# A nanobody against a Chlorella variabilis DUF4219 protein

The site on this target, a DUF4219 domain-containing protein from Chlorella variabilis, posed a problem of mixed chemistry. Along a mostly helical surface, charges of both signs lay beside leucines and prolines, so a binder had to cover nonpolar patches without leaving buried charges unpaired.

Target sequence: MTTDGTSGISVERLDWNNYPAWAANMKFFLTTKKCWHMVIHTEPAANAEDRKADELALSYIGLCVKPVHQPTILRCTTSNQAWTTLQETFAAKTFARKLQLRRDLNSLKMC

Starting nanobody (VHH): QVQLVESGGGLVQPGRSLRLSCAASGYDFSGYGMAWYRQAPGKQRELVASILSDGEPLYADSVKGRFTISRDNGKNTVYLQMNSLKPEDTAVYYCNVLFRNYWGQGTQVTVSS

Folding the sequences together gives this model.
Amino acid sequence: MTTDGTSGISVERLDWNNYPAWAANMKFFLTTKKCWHMVIHTEPAANAEDRKADELALSYIGLCVKPVHQPTILRCTTSNQAWTTLQETFAAKTFARKLQLRRDLNSLKMC
Amino acid sequence: QVQLVESGGGLVQPGRSLRLSCAASGYDFSGYGMAWYRQAPGKQRELVASILSDGEPLYADSVKGRFTISRDNGKNTVYLQMNSLKPEDTAVYYCNVLFRNYWGQGTQVTVSS
């Protein structure tokens, strides 16, 4: 978890059970570091300023992922690729688990 | 062809210091950020520190204040100064080119009494 240089903003490291909160907090954090625009940018960095922002975003994402999940992003070459890969990996599993819990609760409470 | 060669690892007592070096070749070193990762036995690699192409450093909380990453673009080399070493720092340390899947072979750091 890295919070240096950001007033009061803390991002817990990504794990299986916290993706929605992690993603929301990380987006806010990367916005305050002025590098979120590269995370959503699907084309290669066109200049040195954008390349630095992309490096910064990728570094912060890497610092905020638990080591057990580092292999998921080690081959990524842009922050957009890393973000998209994490979203595909963790959002689907978190959503599927939450959907299963809702189905279980609804079957108990079918009125 | 990209080559990264780490050196400077060793066996040291807790509280001591080591300086790792990573000599890079085969690409435009000054145009890319670099990173140090470490991997303890039975664990996954974890990011320890990165240094952006303009020299701005970032650190994992576990090493902040004890480790210093730096680069010398004239020598195509990135360094990791590791002070106040703890047994928990025991690992193979790898350097890496950010935005590229290029890794060195690693250098072993063992912190033990």

Residues are numbered sequentially along each chain, not by an antibody scheme. All structures and outcomes here were model predictions, and experiments might show different effects on binding.

At the start, the binder's CDR1 and CDR2 loops met the target's charged Arg51, Lys52 and Glu55, while framework residues covered the target's Leu63, Pro67, Pro71 and Leu74. Each step tested a mutation against the reference, the best design up to that point.

## CDR3 and CDR1 around the charged patch

With lysine in place of the binder's Arg100, the design ranked higher and became the reference. Both side chains only grazed the target's Thr77, but the binder's Leu98 now rested against the target's Glu55. Lysine keeps the positive charge with a smaller tip, so the benefit may have come indirectly, through how CDR3 settled.

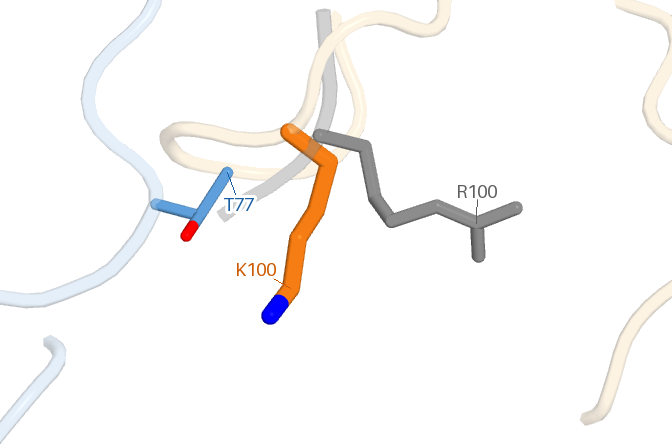
Lysine in place of Arg100 near the target's Thr77, with the old side chain in gray, the new one in orange and target residues in blue. In every panel, a dashed line is a polar contact in that particular model; the discussion ignores those that don't recur across predictions.

Serine in place of Gly31, in CDR1, left predicted binding about the same, and the reference stood. The glycine backbone had hydrogen-bonded to the target's Arg51, whereas serine merely brushed Arg51 and Glu55. That bond therefore seemed dispensable.

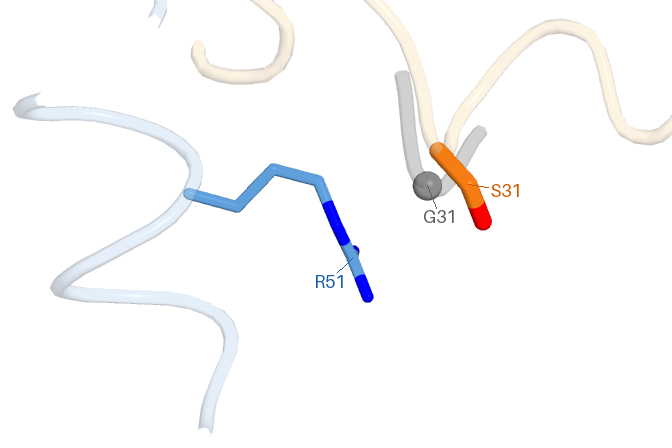
Serine in place of Gly31, shown with the target's Arg51.

Histidine in place of Leu98, in CDR3, underperformed in silico and was dropped. Leucine had lain against the target's Glu55, but the variant could not be placed reliably. A rigid, polar ring may have suited that space less well than a branched hydrocarbon.

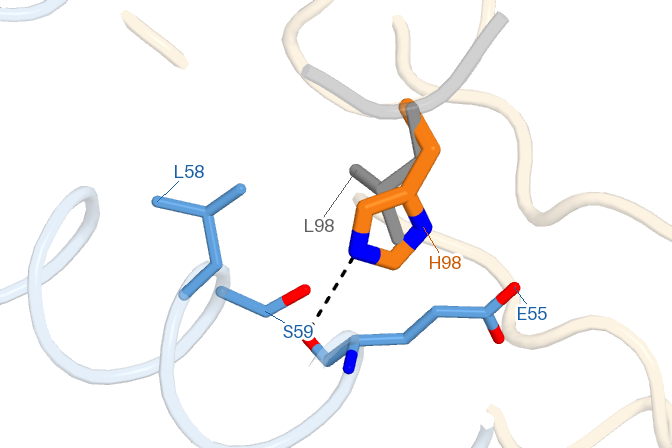
Histidine in place of Leu98, shown with the target's Glu55, Leu58 and Ser59.

When lysine was put in place of Gly33, in CDR1, predicted binding was far weaker, and glycine stayed. Its backbone had hydrogen-bonded to the target's Glu55, while the variant had no dependable binding mode. Lysine can pair with glutamate, but there was probably no room for it so close to the helix.

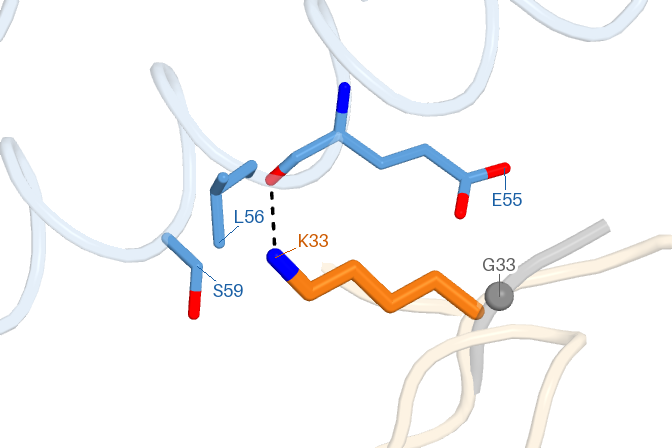
Lysine in place of Gly33, shown with the target's Glu55, Leu56 and Ser59.

## CDR2 and CDR1 along the helix

Lysine in place of the binder's Tyr59, in CDR2, ranked far lower and was discarded. Tyrosine had made only glancing contact with the target's Leu63, and the lysine variant's position on the target was uncertain. So faint a contact did not explain so large a loss.

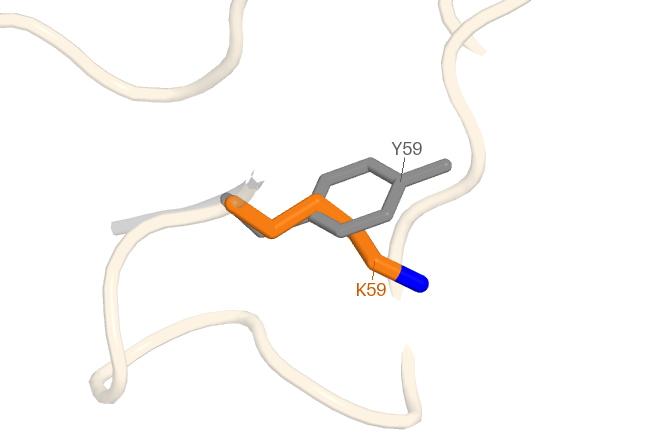
Lysine in place of Tyr59, with no target residue close enough to draw.

With phenylalanine in place of that same Tyr59, the ranking was essentially unchanged, so tyrosine was kept. Phenylalanine skimmed the target's Leu63 just as lightly. Together with the lysine result, this suggested that the ring mattered more than the hydroxyl, perhaps by supporting the nanobody's own structure.

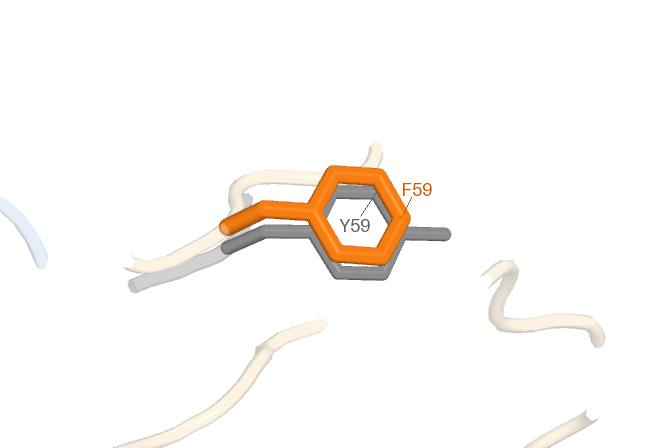
Phenylalanine in place of Tyr59, with no target residue near enough to appear.

Histidine in place of the binder's Gly33 underperformed by a wide margin in silico and was set aside. No trustworthy complex emerged, so the backbone bond to the target's Glu55 could not be assessed. Like lysine, the ring probably needed space that the interface lacked.

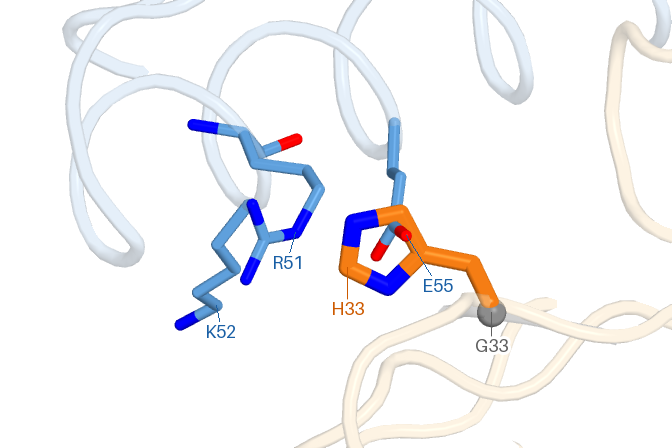
Histidine in place of Gly33, laid onto the earlier design's pose beside the target's Arg51, Lys52 and Glu55.

For glutamate in place of the binder's Asp54, in CDR2, predicted binding was much weaker, and the reference was retained. Aspartate had nestled against the target's Lys52 and formed a salt bridge with it, but the variant yielded no reliable arrangement. Since the charge was unchanged, the extra methylene may have upset the pairing geometry or the loop's turn.

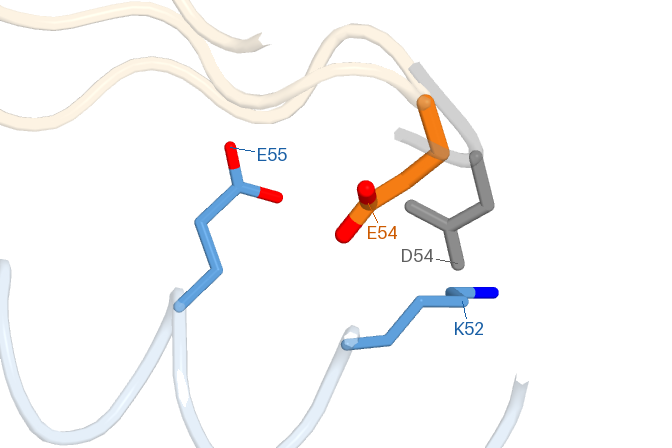
Glutamate in place of the binder's Asp54, shown with the target's Lys52 and Glu55.

## CDR3 and the target's neighbouring loop

Tyrosine in place of the binder's Asn101 outperformed the reference in silico and was carried forward alongside Lys100. Asparagine had scarcely reached the target's Arg75, whereas tyrosine lay against both Arg75 and Leu74. A broad ring can cover a leucine and the long stem of an arginine, which plausibly outweighed the binder's Tyr32 losing its contact with the target's Arg51.

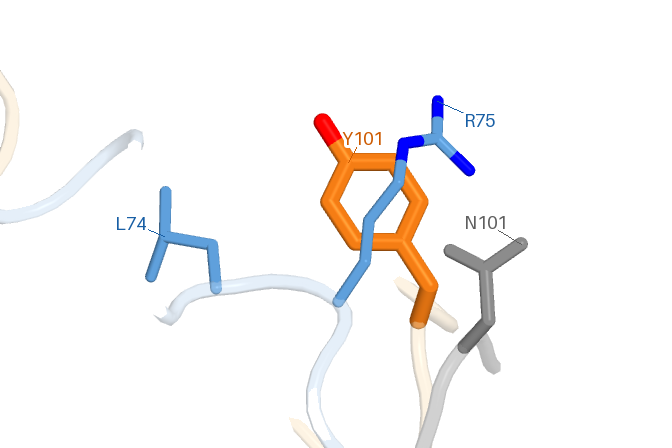
Tyrosine in place of Asn101, shown with the target's Leu74 and Arg75.

A design with tyrosine in place of the binder's Phe99 ranked about level with the reference and was not adopted. Phenylalanine had contacted the target's Asp54, Glu55, Leu58, Thr77 and Thr78. Tyrosine gave up Leu58 and Thr77, reached Arg51 and hydrogen-bonded to Asp54, while the binder's Tyr32 returned to Arg51. The gains and losses appeared to cancel.

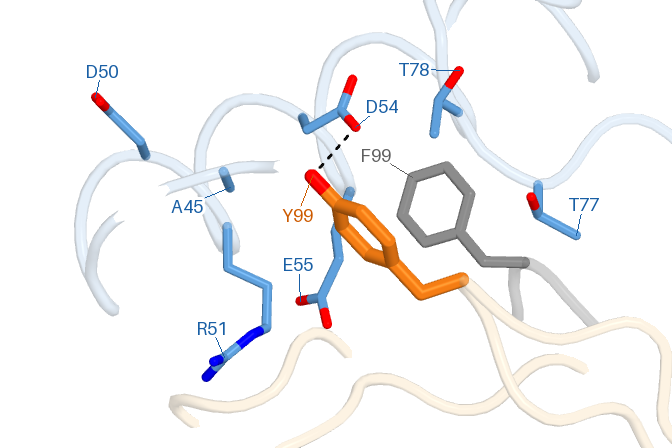
Tyrosine in place of Phe99, among target residues including Arg51, Asp54, Glu55, Thr77 and Thr78.

## The three loops across the helical face

Asparagine in place of the binder's Gly33 ranked far below the reference and was rejected. Where glycine had bonded to the target's Glu55 through its backbone, this variant gave no credible docking. Long, ring-shaped and compact polar side chains had all fared badly here, suggesting a need for glycine's small size or backbone freedom.

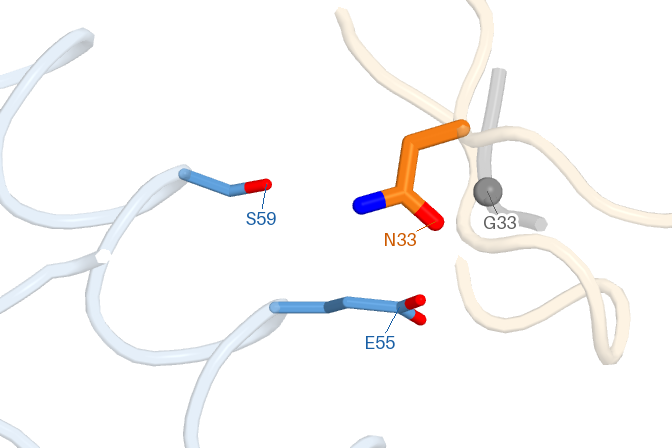
Asparagine in place of Gly33, shown with the target's Glu55 and Ser59.

With methionine in place of the binder's Leu58, in CDR2, predicted binding became far weaker, so leucine remained. It had fitted against the target's nonpolar patch of Leu56, Tyr60 and Leu63, but the variant's placement was unreliable. Methionine is also hydrophobic, so its longer, unbranched shape was the likelier problem.

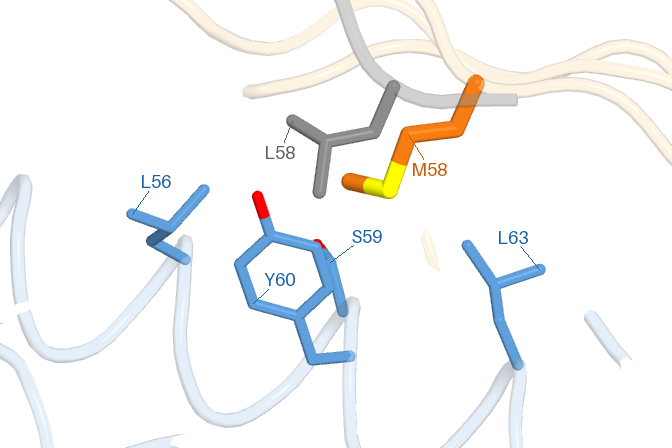
Methionine in place of the binder's Leu58, shown with the target's Leu56, Ser59, Tyr60 and Leu63.

Leucine in place of the binder's Phe99 ranked far higher, and the design became the reference, retaining Lys100 and Tyr101. Leucine kept contact with the target's Asp54 and Glu55, added Arg51 and let go of Leu58, Thr77 and Thr78. Elsewhere, the binder's Tyr32 regained the target's Arg51, and the binder's Arg45 met the target's Leu74 as Tyr101 left it.

Tyrosine at position 99 had brought the same Arg51 contacts without benefit, so these alone did not explain the result. A smaller, nonaromatic side chain may have let CDR3 sit more comfortably against the helix.

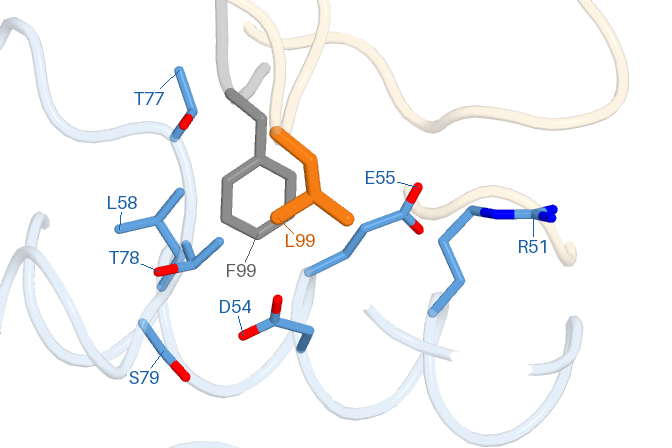
Leucine in place of Phe99, among target residues including Arg51, Asp54, Glu55, Leu58, Thr77 and Thr78.

## CDR2 and the adjoining framework

Isoleucine in place of the binder's Leu58 made little difference to predicted binding, and the reference stood. It held the target's Leu56 and Tyr60 but lost Leu63. The binder's Glu56 gained close contact with the target's Lys52, while its Arg45 and Leu47 slipped from the target's Leu74 and Gly62, respectively. Set beside methionine, this suggested that the patch accepted compact, branched side chains.

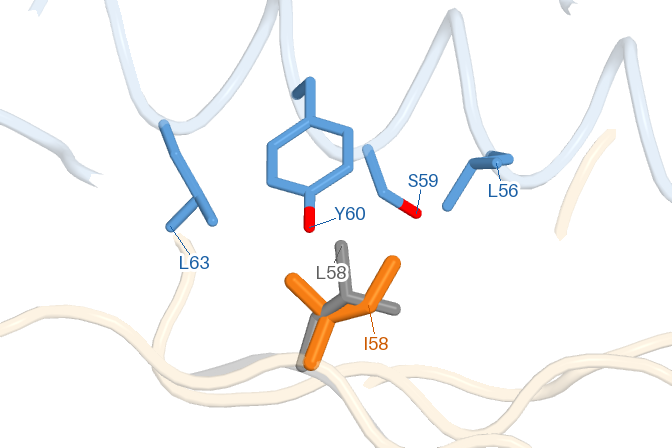
Isoleucine in place of the binder's Leu58, shown with the target's Leu56, Ser59, Tyr60 and Leu63.

Threonine in place of the binder's Pro57 performed on a par with the reference in silico and was not kept. Neither residue touched the target consistently. The binder's Glu56 settled against the target's Lys52, and its Leu99 lost the target's Arg51. The loop apparently did not depend on proline's rigidity.

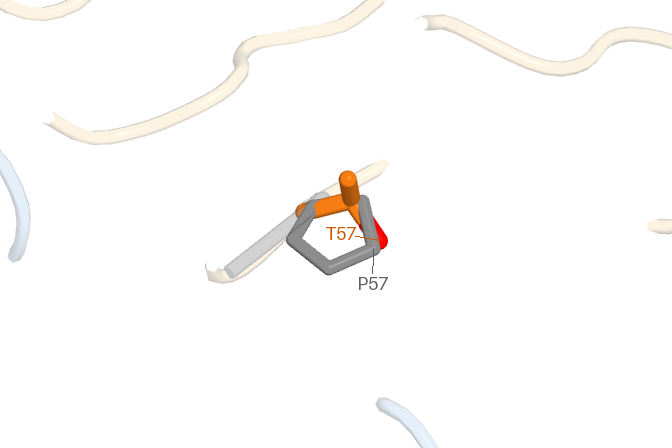
Threonine in place of Pro57, with no target residue within drawing range.

With aspartate in place of the binder's Ser50, the design ranked far lower, and serine was retained. Aspartate preserved the hydrogen bond to the target's Ser59 and pressed against that residue too. The binder's Gln44 and Tyr101 gained contact with the target's Val68 and Leu74, respectively. However, the binder's Arg45 lost the target's Leu74, its Leu47 lost Ser59, and its Leu58 lost Leu56. Burying a carboxylate against a neutral partner probably cost more than the bond repaid.

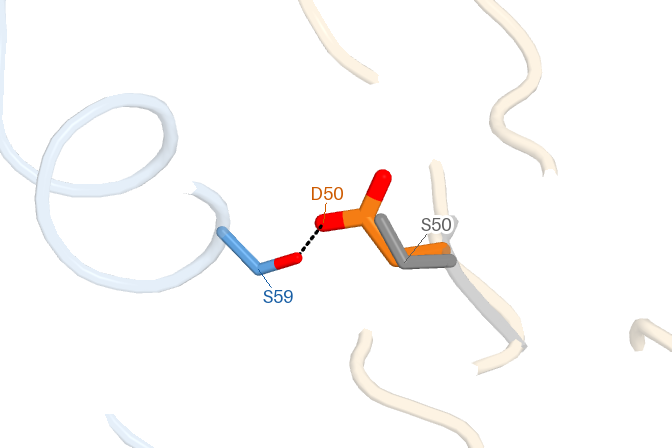
Aspartate in place of Ser50, shown with the target's Ser59.

## The complete interface

The best design carried Leu99, Lys100 and Tyr101, all in CDR3. It ranked far above the starting nanobody, and its interface was predicted with confidence.

Final sequence: QVQLVESGGGLVQPGRSLRLSCAASGYDFSGYGMAWYRQAPGKQRELVASILSDGEPLYADSVKGRFTISRDNGKNTVYLQMNSLKPEDTAVYYCNVLLKYYWGQGTQVTVSS

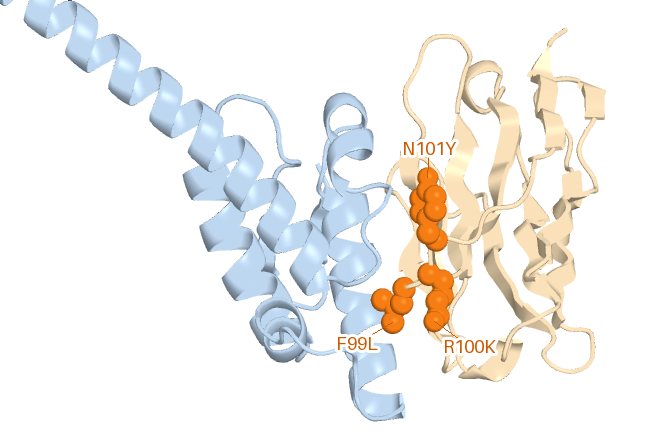
The final complex, with the target in pale blue, the binder in pale orange and the side chains that differ from the start as orange spheres.

Around the target's Glu55, the predictions favored close, compact packing: glycine at binder position 33, hydrogen bonds from Ser53, and leucines at 98 and 99. The target's Lys52 paired with the binder's Asp54 and Glu56, with the shorter acid preferred at 54. Toward the target's Arg75 and Thr77, the predictions favored tyrosine over asparagine at binder position 101 and lysine over arginine at 100.

Farther along the helix, they favored a small, neutral serine at binder position 50 for the target's Ser59, a branched hydrophobic residue at 58 for the target's Leu56 and Tyr60, and an aromatic ring at 59. The binder's Tyr37, Gln44, Arg45, Glu46, Leu47 and Trp103 covered the target's surface from Ser59 to Leu74, though these framework positions went untested.

The binder changes to avoid, by these predictions, were bulk at 33, a negative charge at 50, a longer acid at 54, methionine at 58, lysine at 59 and histidine at 98. Overall, they favored side chains of the right size and shape over those that simply made more contact.